# Refining a minibinder against a Tol-Pal-associated thioesterase

The target is the Tol-Pal system-associated acyl-CoA thioesterase from Alphaproteobacteria: MSDGVHRLPVRVYYEDTDAAGIVYHTAYLRFAERGRTEFLRVCGFDHRSLCAQAGGNFVVRNMEIDFASAAHLDDELVVETRIVSVAGASARMEQVVKRDDERIAGLDVRLAFLTPLGRPARLPAEVRQVFLEQAFLEQQ

The starting design is an 89-residue minibinder: MENYDIVEFVMKNGGTIIVRKDKDEEYFKDMVEDFIDLFKEYNVPSEIIFKDKSGDVVFEAFLEVDEEHKKNQPEFEKQFGFEVSDDNQ

Predicted complex (target, then binder):
């Protein structure tokens, strides 16, 4: 992701849709979660290794979502994910679900890095460094 | 009842999902209902706060859930990336 934006292609399947073939609103939460996970992986991290080595994991603390239009069975969507800002124990991501150039849904997500007991932990330095680099690339 | 443009779902641990109306009133209402159904399906108790476009509270509700279904909460956490653990338990 040379521009700080990760792009995940998603095909809409039957399990994502109601009887009329329209994507359930809550299916977009699953698409978005995959996009965030793949963003992390492209940055060189995964959930299990962060838990084992850094003693914490990312969770969604706040999510704001808007739906601009519907998607349908067999649609090919793209989940775009980018870092907006990074703090000591949290990060904000913006995500957009698109079909071609059409905006389907938008998400503003605040992630917290938590210990296994659910308390805030500092982002590992290597994670914070990579996130800051990606945020800088997007601004250009 | 007053119009509302924003619905916040506030979980016991303070996690939130905020759903905003874009243009279509009926689509927004369907979306809110889908989230209510989601929280019920996964037994995630929440406060539901209805706000106008300025962010002022118009109405509040509490989504009560059956303790017998609390086992579904770990699946919500896995699928959506949230933590919904109840600090009082």
């Amino acid at each position: 992701m040379s521009d700080g934006v990760h792009r995940l292609p998603v095909r809409v399947y039957y399990e994502d849709t109601d009887a009329a073939g329209i994507v359930y609103h809550t299916a977009y939460l699953r698409f978005a979660e995959r996009g965030r996970t793949e963003f992390l992986r492209v940055c060189g991290f995964d959930h299990r290794s962060l838990c084992a080595q850094a003693g914490g994991n990312f969770v969604v603390r706040n999510m704001e979502i808007d739906f601009a239009s519907a998607a349908h069975l067999d649609d090919e969507l793209v989940v775009e994910t980018r870092i907006v800002s990074v703090a000591g124990a949290s990060a904000r991501m913006e995500q957009v679900v698109k079909r071609d150039d059409e905006r389907i849904a938008g998400l503003d997500v605040r992630l917290a890095f938590l210990t296994p007991l659910g308390r805030p932990a500092r982002l590992p330095a290597e994670v914070r460094q990579v996130f800051l680099e990606q945020a800088f690339l997007e601004q250009q | 009842m007053e119009n509302y443009d924003i619905v916040e779902f506030v979980m016991k641990n303070g996690g939130t999902i905020i759903v905003r109306k874009d243009k279509d009133e009926e689509y927004f209402k369907d979306m809110v209902e889908d989230f209510i159904d989601l929280f019920k399906e996964y037994n995630v108790p929440s406060e539901i706060i209805f706000k106008d476009k300025s962010g002022d509270v118009v109405f509040e509700a509490f989504l009560e859930v059956d303790e017998e279904h609390k086992k579904n909460q770990p699946e919500f956490e896995k699928q959506f990336g949230f933590e919904v653990s109840d600090d009082n338990q």

The binder's second strand pairs, backbone to backbone, with target Arg61, Met63 and Ile65. Its first helix covers target His25, Thr26, Leu29 and Phe67. Further along, binder Phe80 rests on target Leu29 and Arg30, and the following loop runs past target Val59 and Val60. All structures and outcomes here are computed, and none has been checked by experiment.

## Trial 1: Phe80→Glu

With Phe80→Glu, computed binding goes down sharply. The original ring, on the second helix, lies against target Leu29 and Arg30, whereas the variant cannot be placed reliably. A carboxylate probably suits this partly hydrophobic patch poorly, despite the nearby arginine.

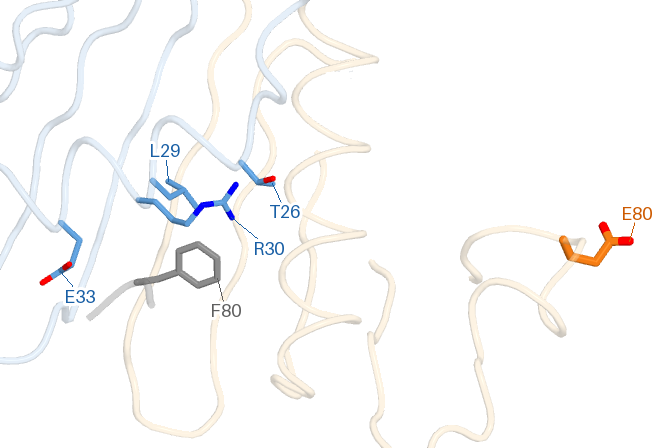
Phe80→Glu overlaid on the earlier pose, with the old side chain gray, the new one orange, and target Thr26, Leu29, Arg30 and Glu33 blue. Here and below, any dashes link polar atoms that lie close in one sampled model; the description keeps to bonds found in a majority of the models.

## Trial 2: Ile18→Thr

Ile18→Thr outperforms the start in silico and is kept. Either strand residue forms backbone hydrogen bonds with target Met63 and Ile65 and leans on Glu64. Threonine retains the branching that favors strands, and its hydroxyl may make a better neighbor for that acid. Binder Asp22 also gains contact with target Ala68.

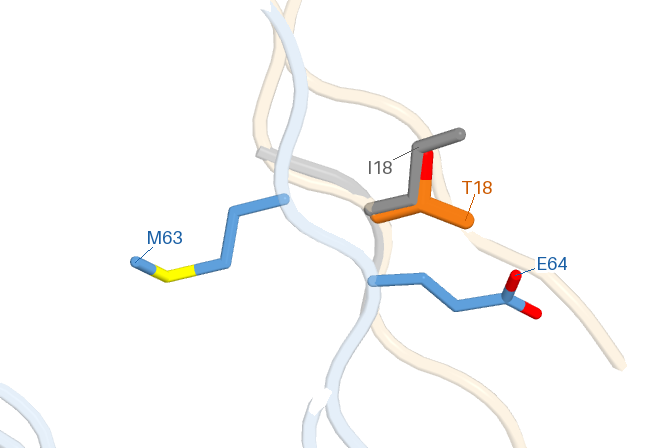
Ile18→Thr beside target Met63 and Glu64.

## Trial 3: Gly81→Leu

Gly81→Leu gives a poorer predicted binder than the best design so far. This loop position keeps its backbone bond to target Val60 and now reaches Val59, Arg61 and Leu114. However, binder Phe80 loses target Arg30 and Arg36, and binder Phe82 loses target Val60, suggesting that the added bulk displaces its neighbors.

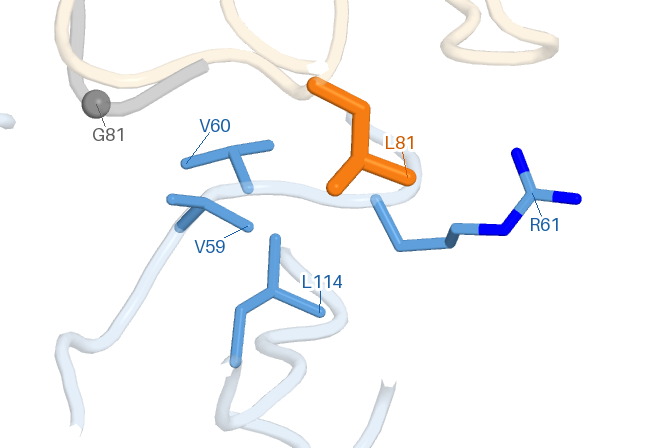
Gly81→Leu near target Val59, Val60, Arg61 and Leu114, with the old binder overlaid on the new pose.

## Trial 4: Gly81→Asn

Gly81→Asn also underperforms in silico, so glycine stays. Asparagine gives up the backbone bond to target Val60 and only brushes Val59, while binder Phe80 again loses target Arg30 and Arg36. With polar and hydrophobic replacements both faring worse, space or backbone shape seems to be the constraint.

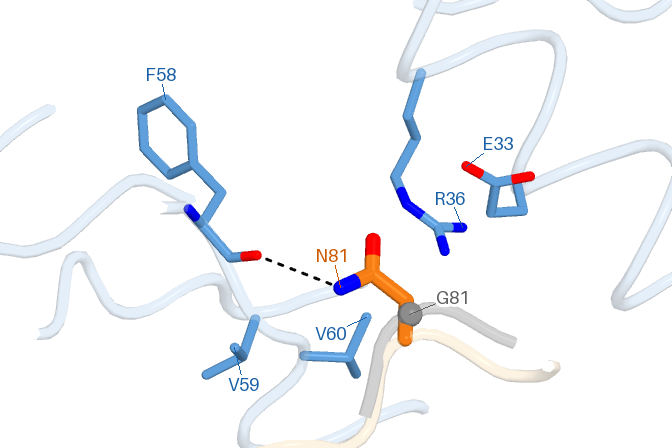
Gly81→Asn among target Glu33, Arg36, Phe58, Val59 and Val60.

## Trial 5: Val19→Met

Val19→Met leaves computed binding about the same and is not kept. Both strand residues merely graze target Ile65, so the longer chain finds no additional packing.

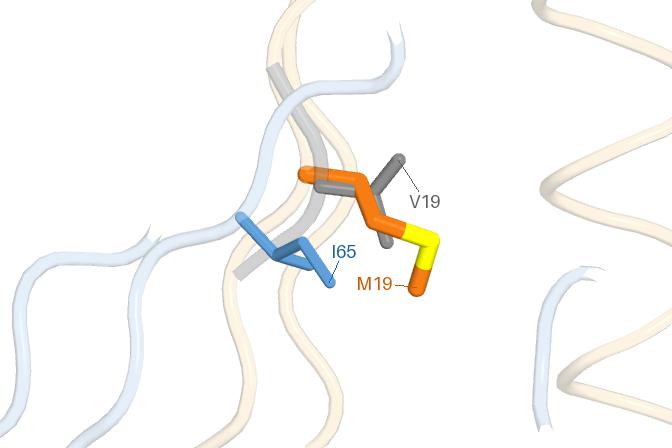
Val19→Met next to target Ile65.

## Trial 6: Asp87→Ile

Asp87→Ile is predicted to bind about as tightly as the best design so far, and aspartate stays. Neither loop residue makes lasting contact with the target, which may explain why removing the charge matters little.

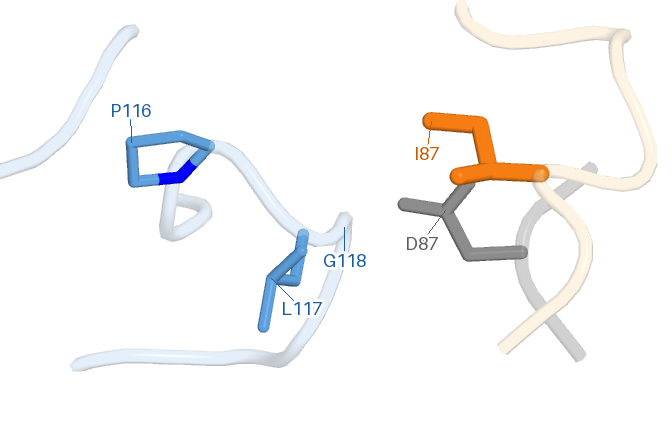
Asp87→Ile with target Pro116, Leu117 and Gly118.

## Trial 7: Asp30→Lys

With Asp30→Lys, computed binding goes up, and the edit is carried forward. The aspartate, on the first helix, has no stable partner, while lysine lightly touches target Asp18. Replacing a negative charge with a positive one near this acid plausibly helps. Binder Val19 also gains packing against target Phe67, and binder Phe35 against target His25.

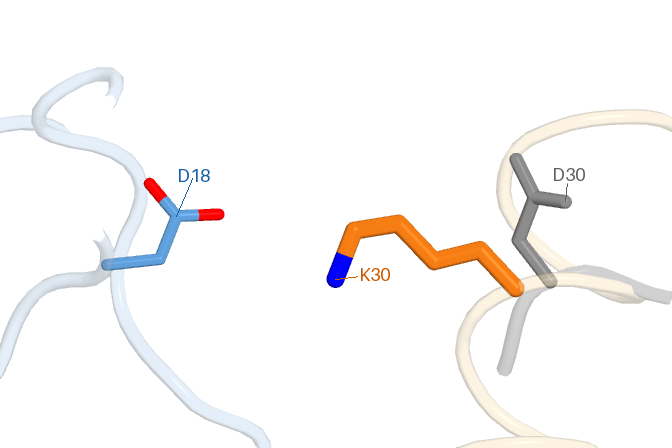
Asp30→Lys near target Asp18.

## Trial 8: Gly81→Ile

Gly81→Ile is predicted to bind far more weakly. Like leucine, isoleucine preserves the bond to target Val60 and adds contacts with Val59, Arg61 and Leu114, but binder Phe80 comes away from target Thr26 and Arg30. Again, local packing appears to come at a neighbor's expense.

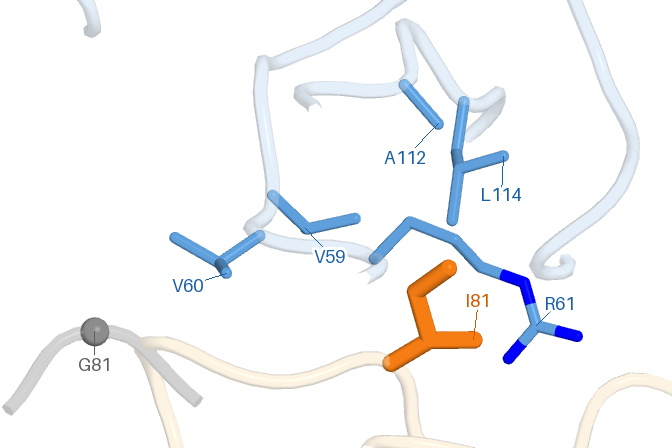
Gly81→Ile near target Val59, Val60, Arg61 and Leu114, with the old binder overlaid on the new pose.

## Trial 9: Glu83→Phe

Glu83→Phe makes a better predicted binder and becomes the best design so far. Glutamate only skims target Val59, Leu114 and Gly118, whereas phenylalanine settles against them. From this loop position, a ring can probably cover hydrophobic surface that a charged group leaves exposed.

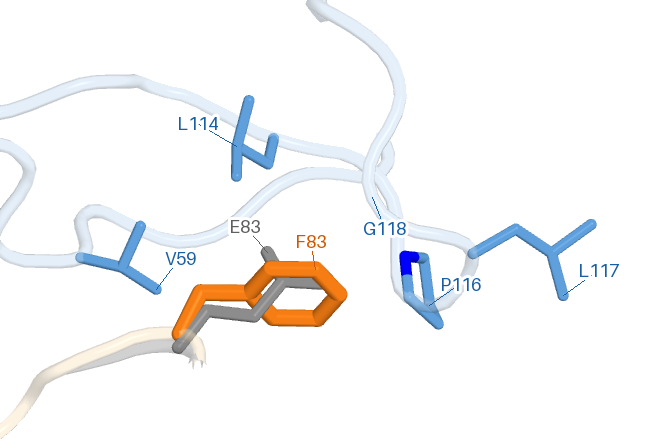
Glu83→Phe with target Val59, Leu114, Pro116, Leu117 and Gly118.

## Trial 10: Phe80→Tyr

Phe80→Tyr underperforms in silico and is dropped. Tyrosine stays on target Leu29, trades Thr26 for Arg30, and hydrogen-bonds to Arg30 and, through its backbone, Arg36. Elsewhere, binder Val19 and Asp22 lose target Phe67 and Ala68, respectively. Accommodating the hydroxyl may cost more than the new bonds return.

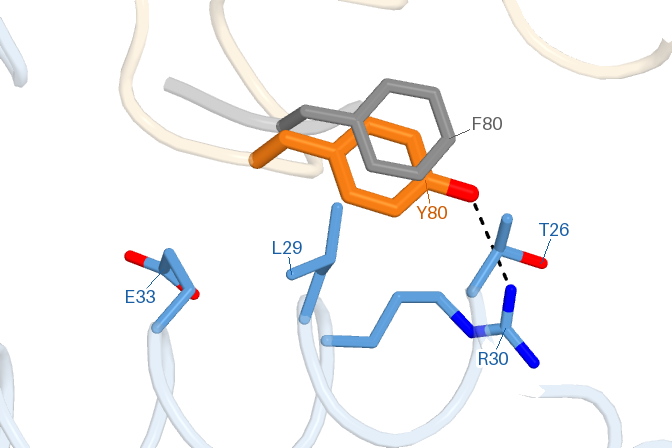
Phe80→Tyr beside target Thr26, Leu29, Arg30 and Glu33.

## Trial 11: Thr18→Ile + Tyr27→Ala

Thr18→Ile + Tyr27→Ala yields a much poorer predicted binder. Position 18 keeps its strand contacts. On the first helix, tyrosine spans target Phe67 through Ala70, while alanine scarcely reaches target His25. Losing the ring probably hurts, but the pair also reverses a favorable edit, so the blame cannot be apportioned.

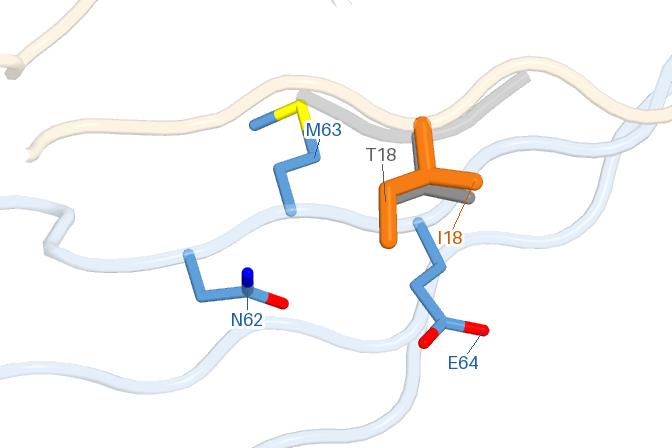
Thr18→Ile alongside target Asn62, Met63 and Glu64.

## Trial 12: Tyr27→Asn + Asp34→Leu

With Tyr27→Asn + Asp34→Leu, computed binding goes down. Asparagine replaces the ring's broad packing with a hydrogen bond to the backbone of target Phe67. Leucine, further along the helix, meets target His25 much as aspartate does. The missing ring is again a plausible cause, though neither edit is tested alone.

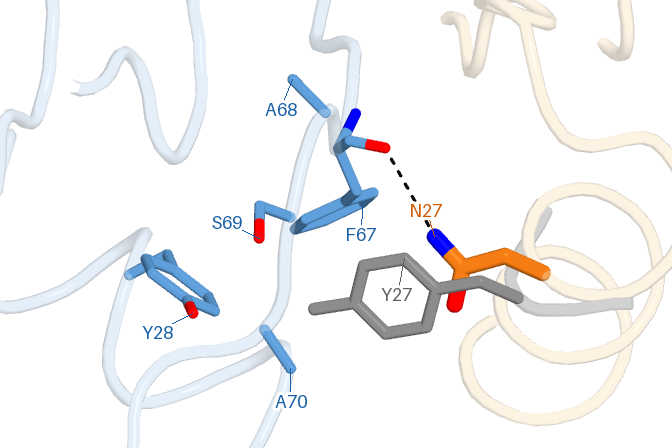
Tyr27→Asn with target Tyr28, Phe67, Ala68, Ser69 and Ala70.

## Trial 13: Phe83→Tyr

Phe83→Tyr is predicted to bind more weakly, so phenylalanine stays. Both rings sit on target Val59, Leu114 and Gly118, and the contacts do not explain the difference. One possibility is the cost of stripping water from a hydroxyl in hydrophobic surroundings.

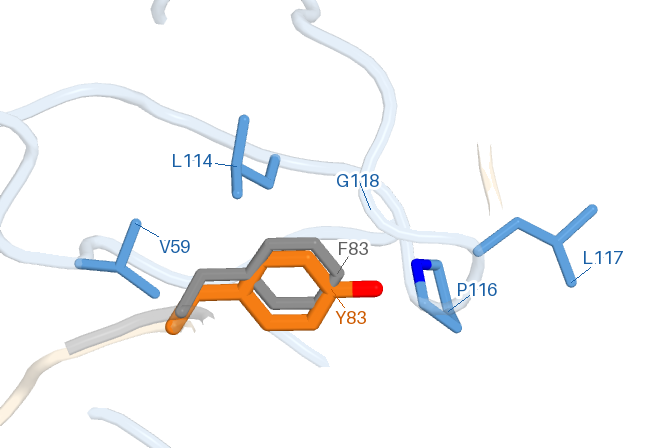
Phe83→Tyr with target Val59, Leu114, Pro116, Leu117 and Gly118.

## Trial 14: Met31→Leu

Met31→Leu underperforms the best design so far in silico. Either helix residue contacts target His25 and Phe67, but binder Arg20 loses its backbone bond to target Ile65, and binder Val19 leaves target Phe67. Leucine's branched shape may disturb the nearby strand pairing.

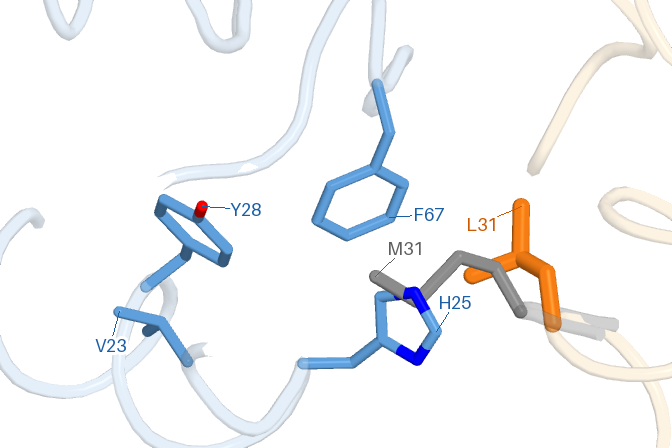
Met31→Leu among target Val23, His25, Tyr28 and Phe67.

## Trial 15: Gly14→Glu

Gly14→Glu sends computed binding steeply down. Like glycine, glutamate at this strand position hardly touches target Arg61, so no salt bridge forms. Binder Asn13 and Thr16 lose their respective hydrogen bonds to target Arg61 and Asn62. Glycine may permit a backbone shape that those bonds require.

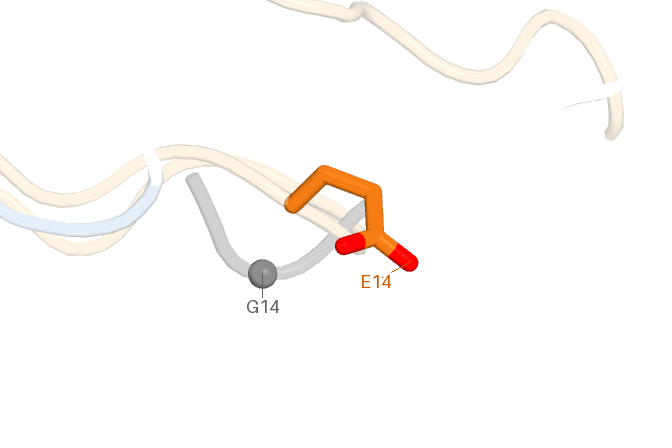
Gly14→Glu with the old binder overlaid on the new pose and no target residue near enough to draw.

## Trial 16: Met31→Ala + Asn43→Gly

Met31→Ala + Asn43→Gly is predicted to bind more tightly, and both edits are kept. Alanine maintains contact with target His25 and Phe67. Packing around His25 shifts from binder Phe35 and Leu38 to binder Tyr27 and Lys30. Loop position 43 has no persistent target contact before or after. A small residue at 31 may fit where branched leucine does not, or glycine may relax the loop; their contributions cannot be separated.

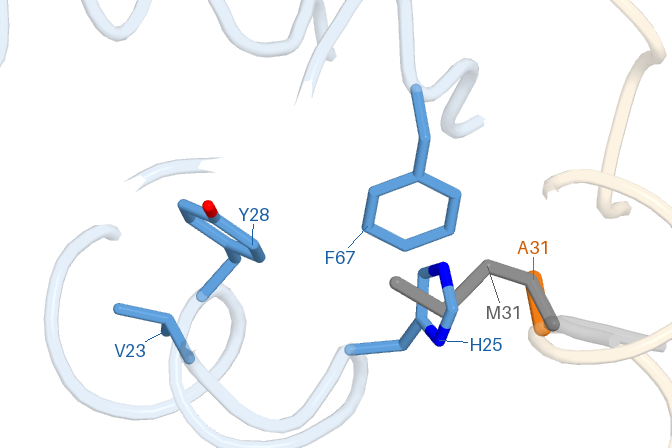
Met31→Ala among target Val23, His25, Tyr28 and Phe67.

## Trial 17: Thr18→His + Phe80→Lys

Thr18→His + Phe80→Lys greatly underperforms in silico. Beforehand, threonine pairs with target Met63 and Ile65, and phenylalanine covers target Leu29 and Arg30. Afterward, no dependable binding arrangement emerges. This echoes the earlier charged replacement at position 80, although histidine may contribute too.

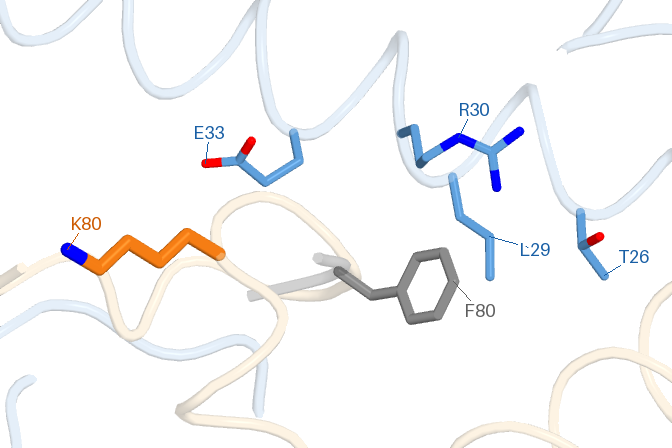
Phe80→Lys overlaid on the earlier pose, with target Thr26, Leu29, Arg30 and Glu33.

## What this target wants from a binder

The best design overall carries Ile18→Thr + Asp30→Lys + Met31→Ala + Asn43→Gly + Glu83→Phe. It is a far better predicted binder than the start, with a confidently modelled interface.

Final sequence: MENYDIVEFVMKNGGTITVRKDKDEEYFKKAVEDFIDLFKEYGVPSEIIFKDKSGDVVFEAFLEVDEEHKKNQPEFEKQFGFFVSDDNQ

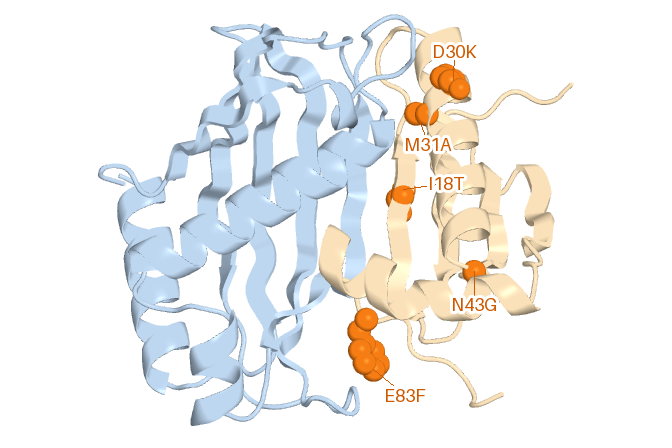
The final complex, with the target pale blue, the binder pale orange, and side chains that differ from the start as orange spheres.

The predictions favor a paired strand supported by aromatic packing. Binder Thr16, Thr18 and Arg20 supply the backbone bonds, with threonine preferred over isoleucine beside target Glu64. Phenylalanine is favored at binder position 80, against target Leu29, and at 83, against target Val59 and Leu114. Binder Tyr27 appears worth keeping over target Phe67 through Ala70, though that evidence comes from paired edits. Lysine suits binder position 30, near target Asp18, and alanine suffices at binder position 31, at least alongside Gly43.

The predictions disfavor charges or added hydroxyls at binder positions 80 and 83, leucine at 31, and every tested replacement of Gly14 or Gly81, even those that add contacts.